# Antibody variants against a Bastillevirus DUF7349 domain-containing protein

The target, a DUF7349 domain-containing protein from Bastillevirus: MLIGERVAGKVVATVLGQVTFNEKGEAEGLTDEQEQSLAHIGGFTYIAPEVKEEPKQKAAPKSKPKPAPKKGE

The starting antibody Fv, numbered sequentially along each chain: VH: QITLKESGPTLVKPTQTLTLTCTFSGFSLTDLSIAVSWIRQPPGKALEWLASIFGSDRKEYNPSLKSRLTVTKDTSKNQVVLTMTNMDPVDTATYYCARYRFMAFDYWGQGTLVTVSS VL: DIQMTQSPSSLSTSVGDRVTITCRASQDVSFFLAWYQQKPGKAPKLLIYDASTLQSGVASRFSGSGSGTDFTFTISSLQPEDVATYFCQQSLSYPWTFGQGTKLEIK

In silico complex, binder last:
């Protein structure tokens, strides 16, 4: 969640548009990615959720093949 | 190194449309934490915010001028374009483009003086 | 719109003096207040954002304080290169608005 204690109960004109902060200073109506993008603004604090979910199945392990350097000489 | 530079006509006649281009380097206007904005300053007077275009493609306009303003961007060219219709002598000002980040305008172009006269 | 009013309109003082400029917002802007320096014929330069945070590369003699509606900008010891006009700007609400400026000269 994004916390802006000094803007509790206010609407702030951010780069994402107008963001409402409730009486606890919590930002409303933003995705987690959006909240993180505002975290560098002074007086705002991003607090990661404590919910731990198991990741979805790993993507296929296909990595780019290593270059095969040719040693000649 | 972050730089911005305004380009466009320096003299326009009343009723004409002004088109200004901001060319910038050192950052990309795809970053969600950034906007590029247009601000003007009539000679000897206060700065006036005109419009902003954001990394998210959002646009915001000064309500007093909204019907006359259009802002667009071309992120591949690192350019932002301002169009202002129906120019009047009171619109004579230095026009700046500036980067908006951290709730402030942290880098500014040198500005271009636009004179509106018959 | 939130009006930003600066005091004084102009100030003439000596090198080494402490300079204080005030900015008052017509409505509570929390701490979203920036200060800019503008020298004649040049673009503004950001000095302070979030009321009191010094922009990178800005000399430590510049400082800001305040929140809500009343803000203060201070130069602890005036230098010859500080001759300029200084502006405050609120960034809480659209339209973003600037103070009318304070012209600082050296006597």

Every structure and outcome here is a computer prediction, not a measurement.

## The heavy CDR3 and the light-chain loops

Heavy Phe102 rests against target His40. Does heavy F102Y reduce the predicted affinity? No, it leaves it about as is, and the starting design remains our baseline, the design to beat. Tyr102 meets the same histidine, so its hydroxyl seems to add little. Heavy Arg58 gains a hydrogen bond to the target Thr14 backbone, without evident benefit.

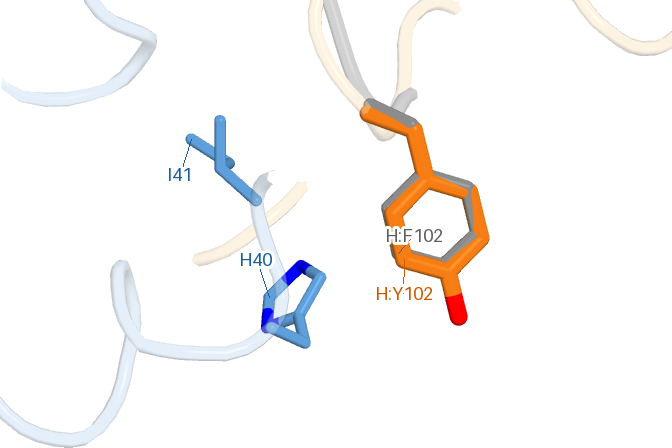
Heavy F102Y beside target His40 and Ile41, with the old side chain gray, the new one orange and target residues blue. Each close-up shows one of several predicted models, with close polar atoms joined by dashes; the text follows the consensus of the predictions, so the two can differ.

Light Phe32 covers a hydrophobic patch of target Val7, Val12, Ile41 and Phe44, while light Ser91 grazes target Ala13. Does light F32P+S91N compromise recognition? No, predicted recognition is essentially unaffected, and the baseline stands. Asn91 stays marginal and Pro32 leaves the patch, but light Phe31 takes over much of it, which may compensate.

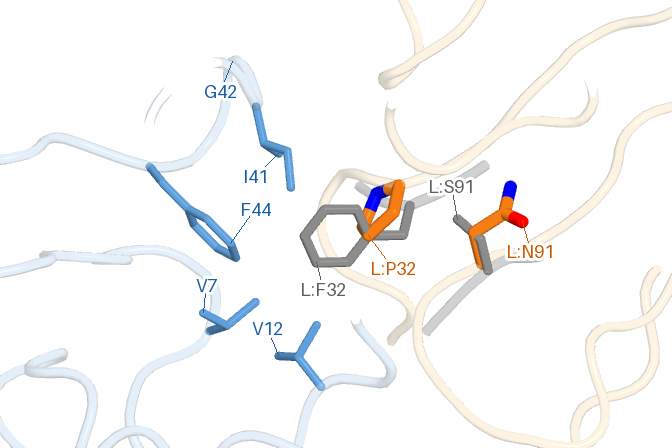
Light F32P+S91N with target Val7, Val12, Ile41 and Phe44.

Heavy Tyr100 lies against target Val15, and light Ser30 hydrogen-bonds to the target Arg6 backbone. Is the antibody predicted to bind better with heavy Y100A + light S30R? No, far worse, and we keep neither. The variant cannot be placed reliably. Losing the ring over the valine could hurt, as could bringing an arginine near target Arg6 and Lys10.

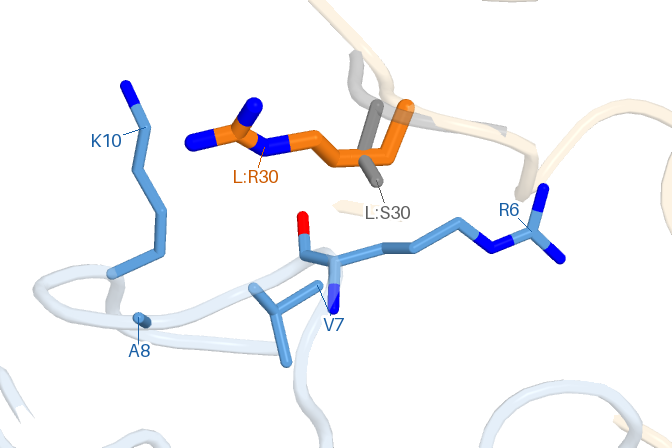
Light S30R near target Arg6, Val7 and Lys10.

Like light Ser30, light Asp50 hydrogen-bonds to the target backbone, in its case at Gly42. Is light S30D+D50T a poorer binder than the baseline? Yes, it is predicted to be poorer, and we drop it. Again there is no trustworthy pose, so we can only suspect that one or both backbone bonds suffer.

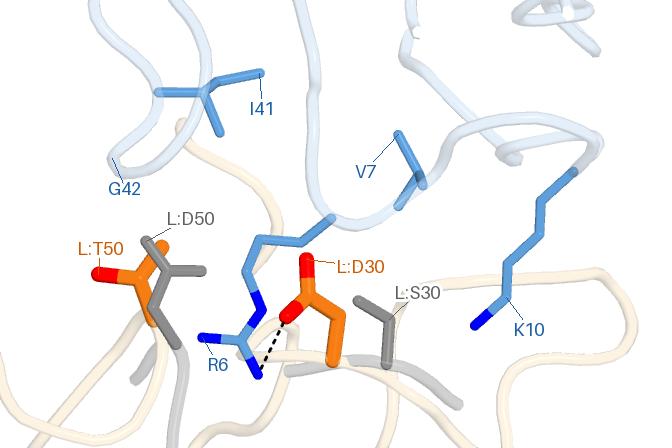
Light S30D+D50T with target Arg6, Lys10 and Gly42.

Light Phe31 touches target Arg6, Gly42 and Gly43, and heavy Phe102 still meets target His40. Does heavy F102N + light F31Y reduce the predicted affinity? No, it raises it, and both mutations enter the baseline. Asn102 hydrogen-bonds to the histidine, while Tyr31 keeps most of the old packing and bonds to the target Gly42 backbone. Either polar contact could account for the gain.

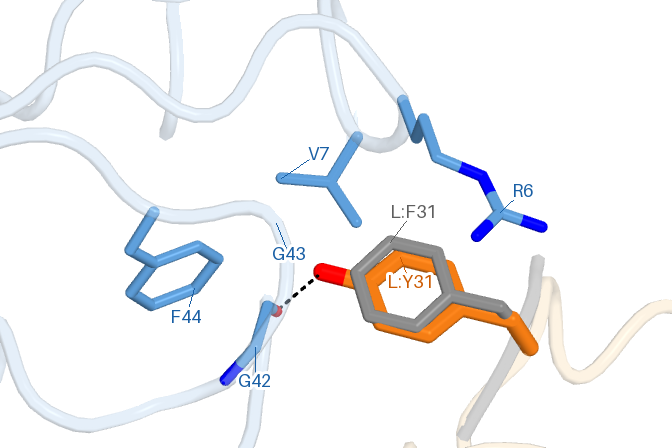
Light F31Y beside target Arg6, Gly42 and Gly43.

## The CDR1 loops of both chains

Heavy Leu32 leans on Glu33 and Ser37 in a target helix, heavy Ser33 skims the surface nearby, and light Asp50 holds its backbone bond. Does heavy L32S+S33H + light D50N compromise recognition? Yes, predicted recognition is badly compromised, so the baseline stays.

Heavy His33 bonds to target Ser37 and light Ser67 to target Arg6, but heavy Ser32 leaves the helix and light Asn50 loses the bond to target Gly42. Light-chain contacts with target Val12 and Thr14 also go. The losses apparently outweigh the new bonds.

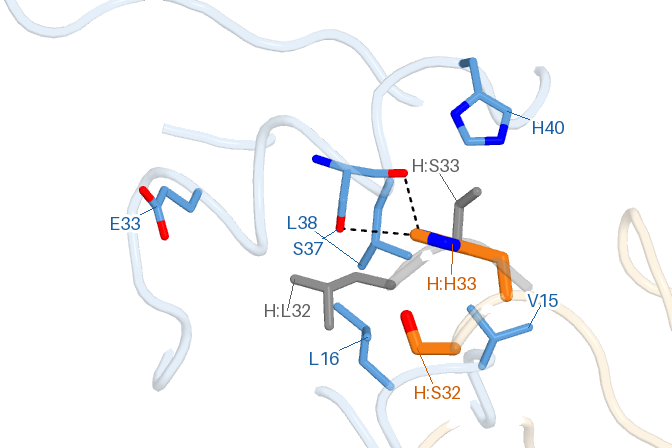
Heavy L32S+S33H with target Val15, Glu33, Ser37 and His40.

Light Asp28 forms a salt bridge with target Lys10, and light Phe32 occupies the hydrophobic patch. Is binding expected to be better with light D28Y+F32D? No, much worse, and the pair is discarded. No dependable pose emerges. Plausibly, removing the lysine's partner and pushing a carboxylate toward greasy side chains are both costly, though this round cannot separate them.

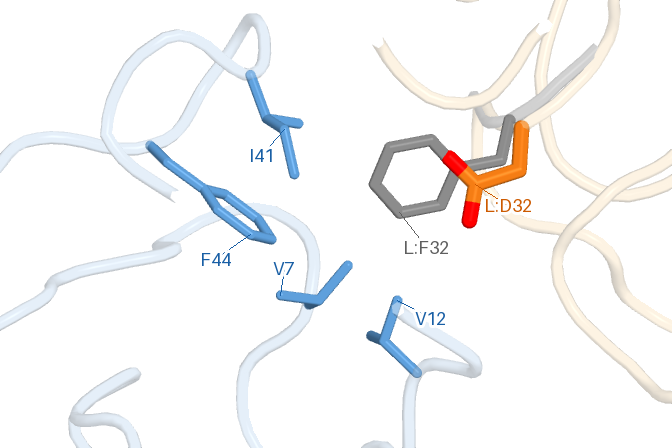
Light F32D laid onto the earlier design's pose, with target Val7, Val12, Ile41 and Phe44.

Heavy Arg101 only brushes target His40, while heavy Leu32 sits on the helix. Is heavy L32T+R101S a poorer binder than the baseline? No, it is modelled as equivalent, and is not adopted. Thr32 gives up the helix and Ser101 has no lasting contact, suggesting that neither original contact is essential.

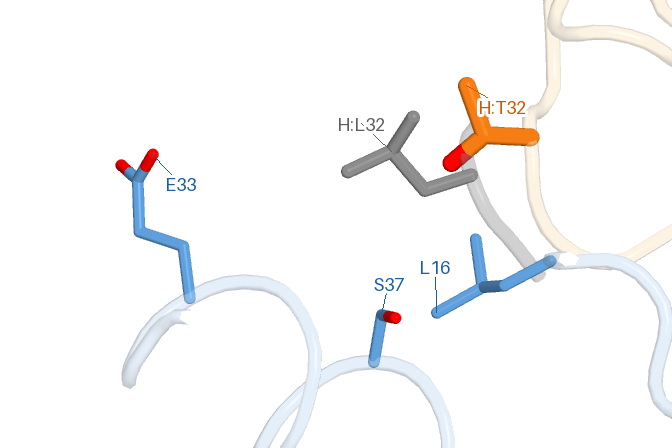
Heavy L32T near target Leu16, Glu33 and Ser37.

## Along target Ala13 to Gln18

Heavy Arg58 bonds to the target Val15 backbone and lies along target Leu16 and Gly17; heavy Arg101 remains at the fringe. Does heavy R58K+R101Y reduce the computed affinity? No, it raises it, giving a new baseline.

Lys58 retains only the glycine contact, but Tyr101 settles against target His40, and heavy Ser33 gains a bond to the target Ser37 backbone. Heavy Asn102 loses its bond to the histidine. The added ring packing is an attractive explanation, but neither mutation is tested alone.

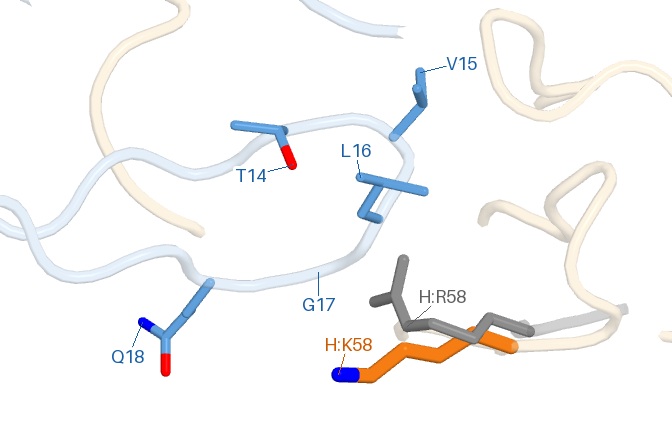
Heavy R58K beside target Val15, Leu16 and Gly17.

Light Tyr94 spans target Ala13 and Gln18 and hydrogen-bonds to the target Thr14 backbone. Does light Y94V compromise recognition? Yes, predicted recognition suffers, and we set it aside. Valine scarcely reaches the alanine or glutamine, probably because it is too short to stand in for a ring.

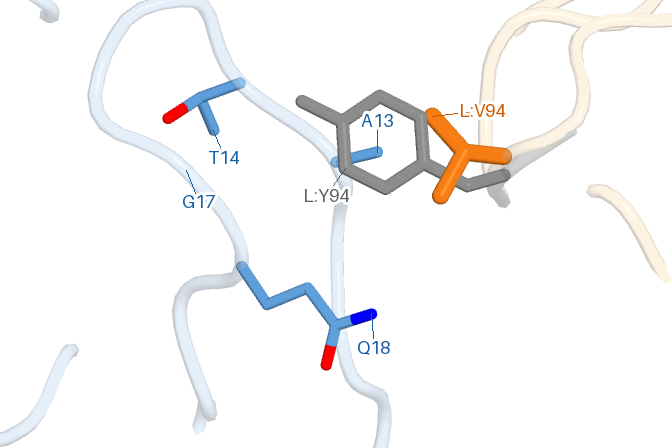
Light Y94V with target Ala13, Thr14 and Gln18.

Heavy Phe54 presses on target Val15 and Leu16, and light Phe32 on its hydrophobic patch. Is the antibody predicted to bind better with heavy F54K + light F32Y? No, far worse, so neither is kept. Lys54 touches only target Val15, and light Tyr32 trades target Val12 and Phe44 for a backbone bond to target Gly42. Heavy Ser33 also loses its bond. Both mutations add polarity against nonpolar surfaces, which may explain the drop.

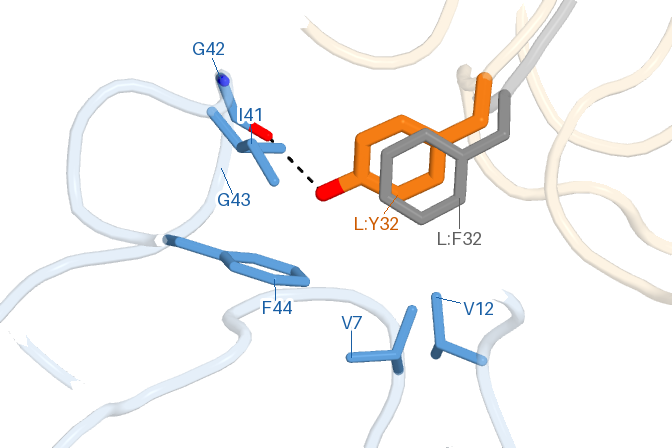
Light F32Y with target Val7, Val12, Ile41, Gly42 and Phe44.

Return to light Tyr94, with its ring packing and its bond to target Thr14. Is light Y94F a poorer binder than the baseline? No, it is predicted to be a better one, and we carry it forward. Phe94 forgoes the bond but covers target Ala13, Gly17 and Gln18. Taken with the valine result, this suggests that the ring matters and the hydroxyl does not repay the cost of shedding its water.

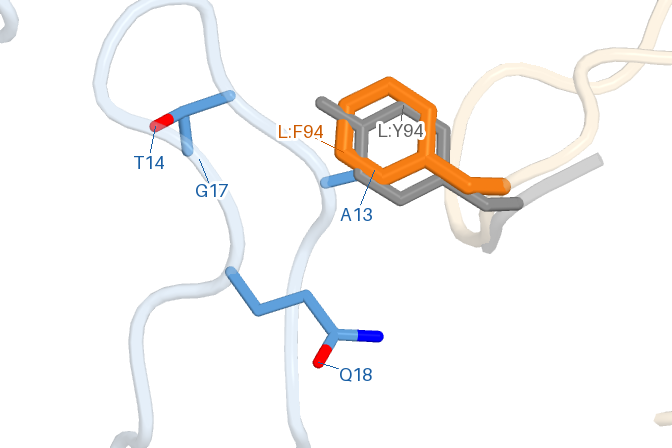
Light Y94F beside target Ala13, Thr14, Gly17 and Gln18.

## The heavy loops and the target helix

Heavy Ser33 hydrogen-bonds to the target Ser37 backbone. Does heavy S33R reduce the predicted affinity? No, it stays about level, and the serine remains. Arg33 replaces the bond with packing against target Ser37 and His40, apparently an even exchange.

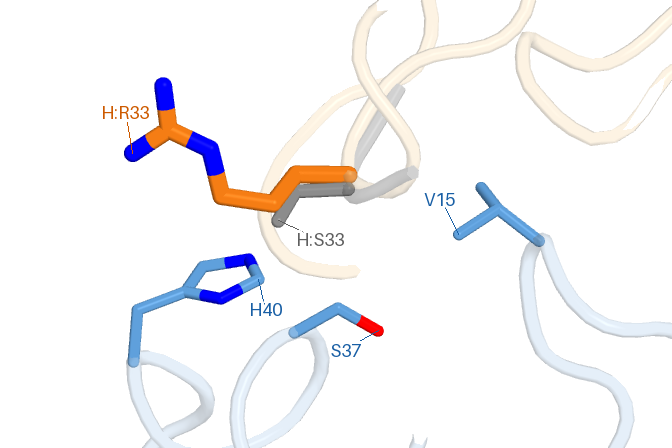
Heavy S33R near target Val15, Ser37 and His40.

Heavy Leu32 contacts the helix, heavy Ala35 just reaches target Val15, and light Phe32 still covers the hydrophobic patch. Does heavy L32I+A35G + light F32L compromise recognition? No, predicted recognition improves, and all three join the baseline.

Heavy Ile32 and Gly35 touch what their predecessors did, and light Leu32 only grazes the patch, so these contacts do not explain the gain. It may be indirect: heavy Ser56 now bonds to the target Val15 backbone, and light Leu92 reaches target Lys10.

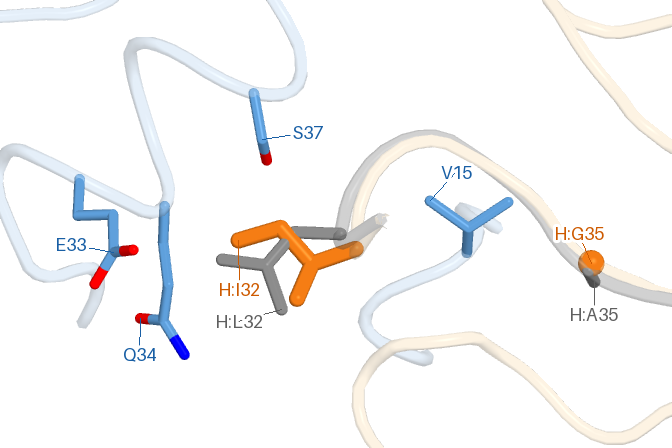
Heavy L32I+A35G with target Val15, Glu33 and Ser37.

Target Val15 has heavy Phe54 against it and heavy Gly35 at its edge, while heavy Met103 meets target Ile41. Is binding expected to be better with heavy G35I+F54Y+M103I? No, worse, and the baseline holds.

All three new side chains make contact, and Tyr54 bonds to the target Thr14 backbone. But the pose shifts: light Asp28 gains contacts, including a salt bridge to target Arg6, while heavy Ile32 and Ser33 lose their hold on the helix. Extra bulk around the valine may displace the antibody.

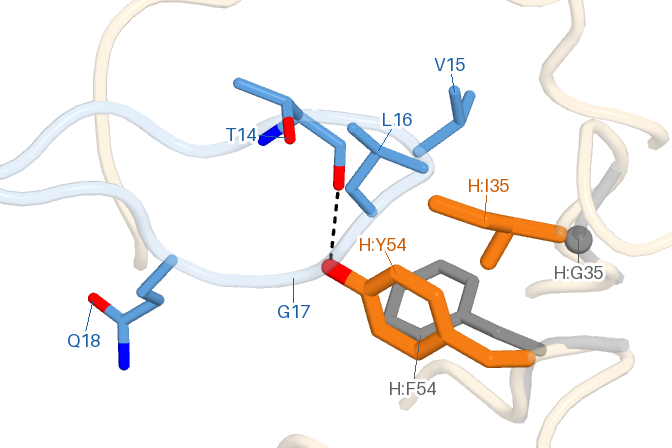
Heavy G35I+F54Y with target Thr14, Val15 and Gly17, the old binder laid onto the new pose.

Heavy Ser33 has its bond to target Ser37, and heavy Asn102 rests on target His40. Is heavy S33K+N102K a poorer binder than the baseline? No, it is predicted to be equivalent, and the baseline is unchanged. Both lysines lie against the histidine, perhaps offsetting the loss of the serine's bond and of heavy Ile32's contact with target Glu33.

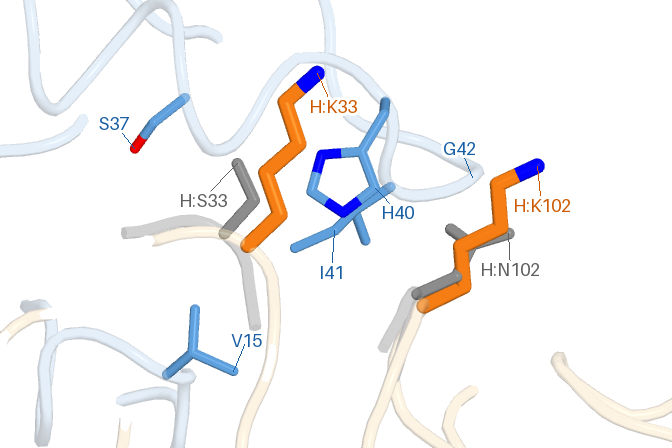
Heavy S33K+N102K beside target Ser37, His40 and Ile41.

## The interface as a whole

The best design carries heavy L32I+A35G+R58K+R101Y+F102N and light F31Y+F32L+Y94F. It is predicted to bind far better than the start, with a confidently modelled interface.

Its sequence: VH: QITLKESGPTLVKPTQTLTLTCTFSGFSLTDISIGVSWIRQPPGKALEWLASIFGSDKKEYNPSLKSRLTVTKDTSKNQVVLTMTNMDPVDTATYYCARYYNMAFDYWGQGTLVTVSS VL: DIQMTQSPSSLSTSVGDRVTITCRASQDVSYLLAWYQQKPGKAPKLLIYDASTLQSGVASRFSGSGSGTDFTFTISSLQPEDVATYFCQQSLSFPWTFGQGTKLEIK

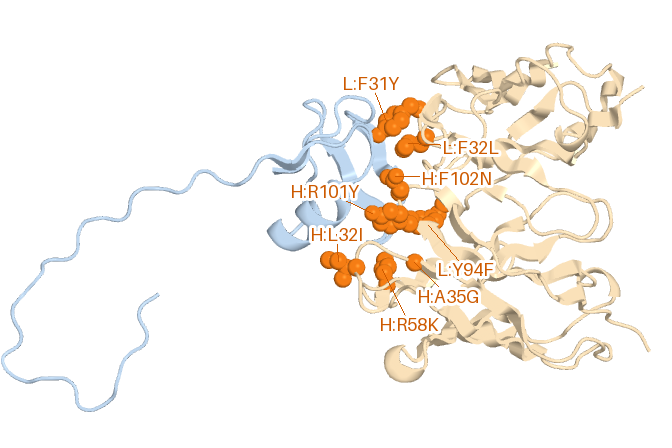
The final complex, with the target pale blue, the binder pale orange and side chains that differ from the start as orange spheres.

What does this target want? The predictions favor aromatic rings along target Ala13 to Gln18, most clearly phenylalanine at light 94, along with heavy Phe54 and Tyr100 over target Val15. The favored design also sets heavy Tyr101 and Met103 against target His40 and Ile41, and light Leu92 along the target strand at Val12. Its polar anchors are light Asp28, paired with target Lys10, and light Ser30, Tyr31 and Asp50, bonded to the target backbone.

Heavy 33 and 102 accept varied side chains, and light 32 needs no ring, though it fares best when nonpolar. The predictions disfavor a short side chain at light 94, charge or crowding around target Val15, and replacing the polar anchors. Since most mutations come in groups, the last two warnings are less certain than the first.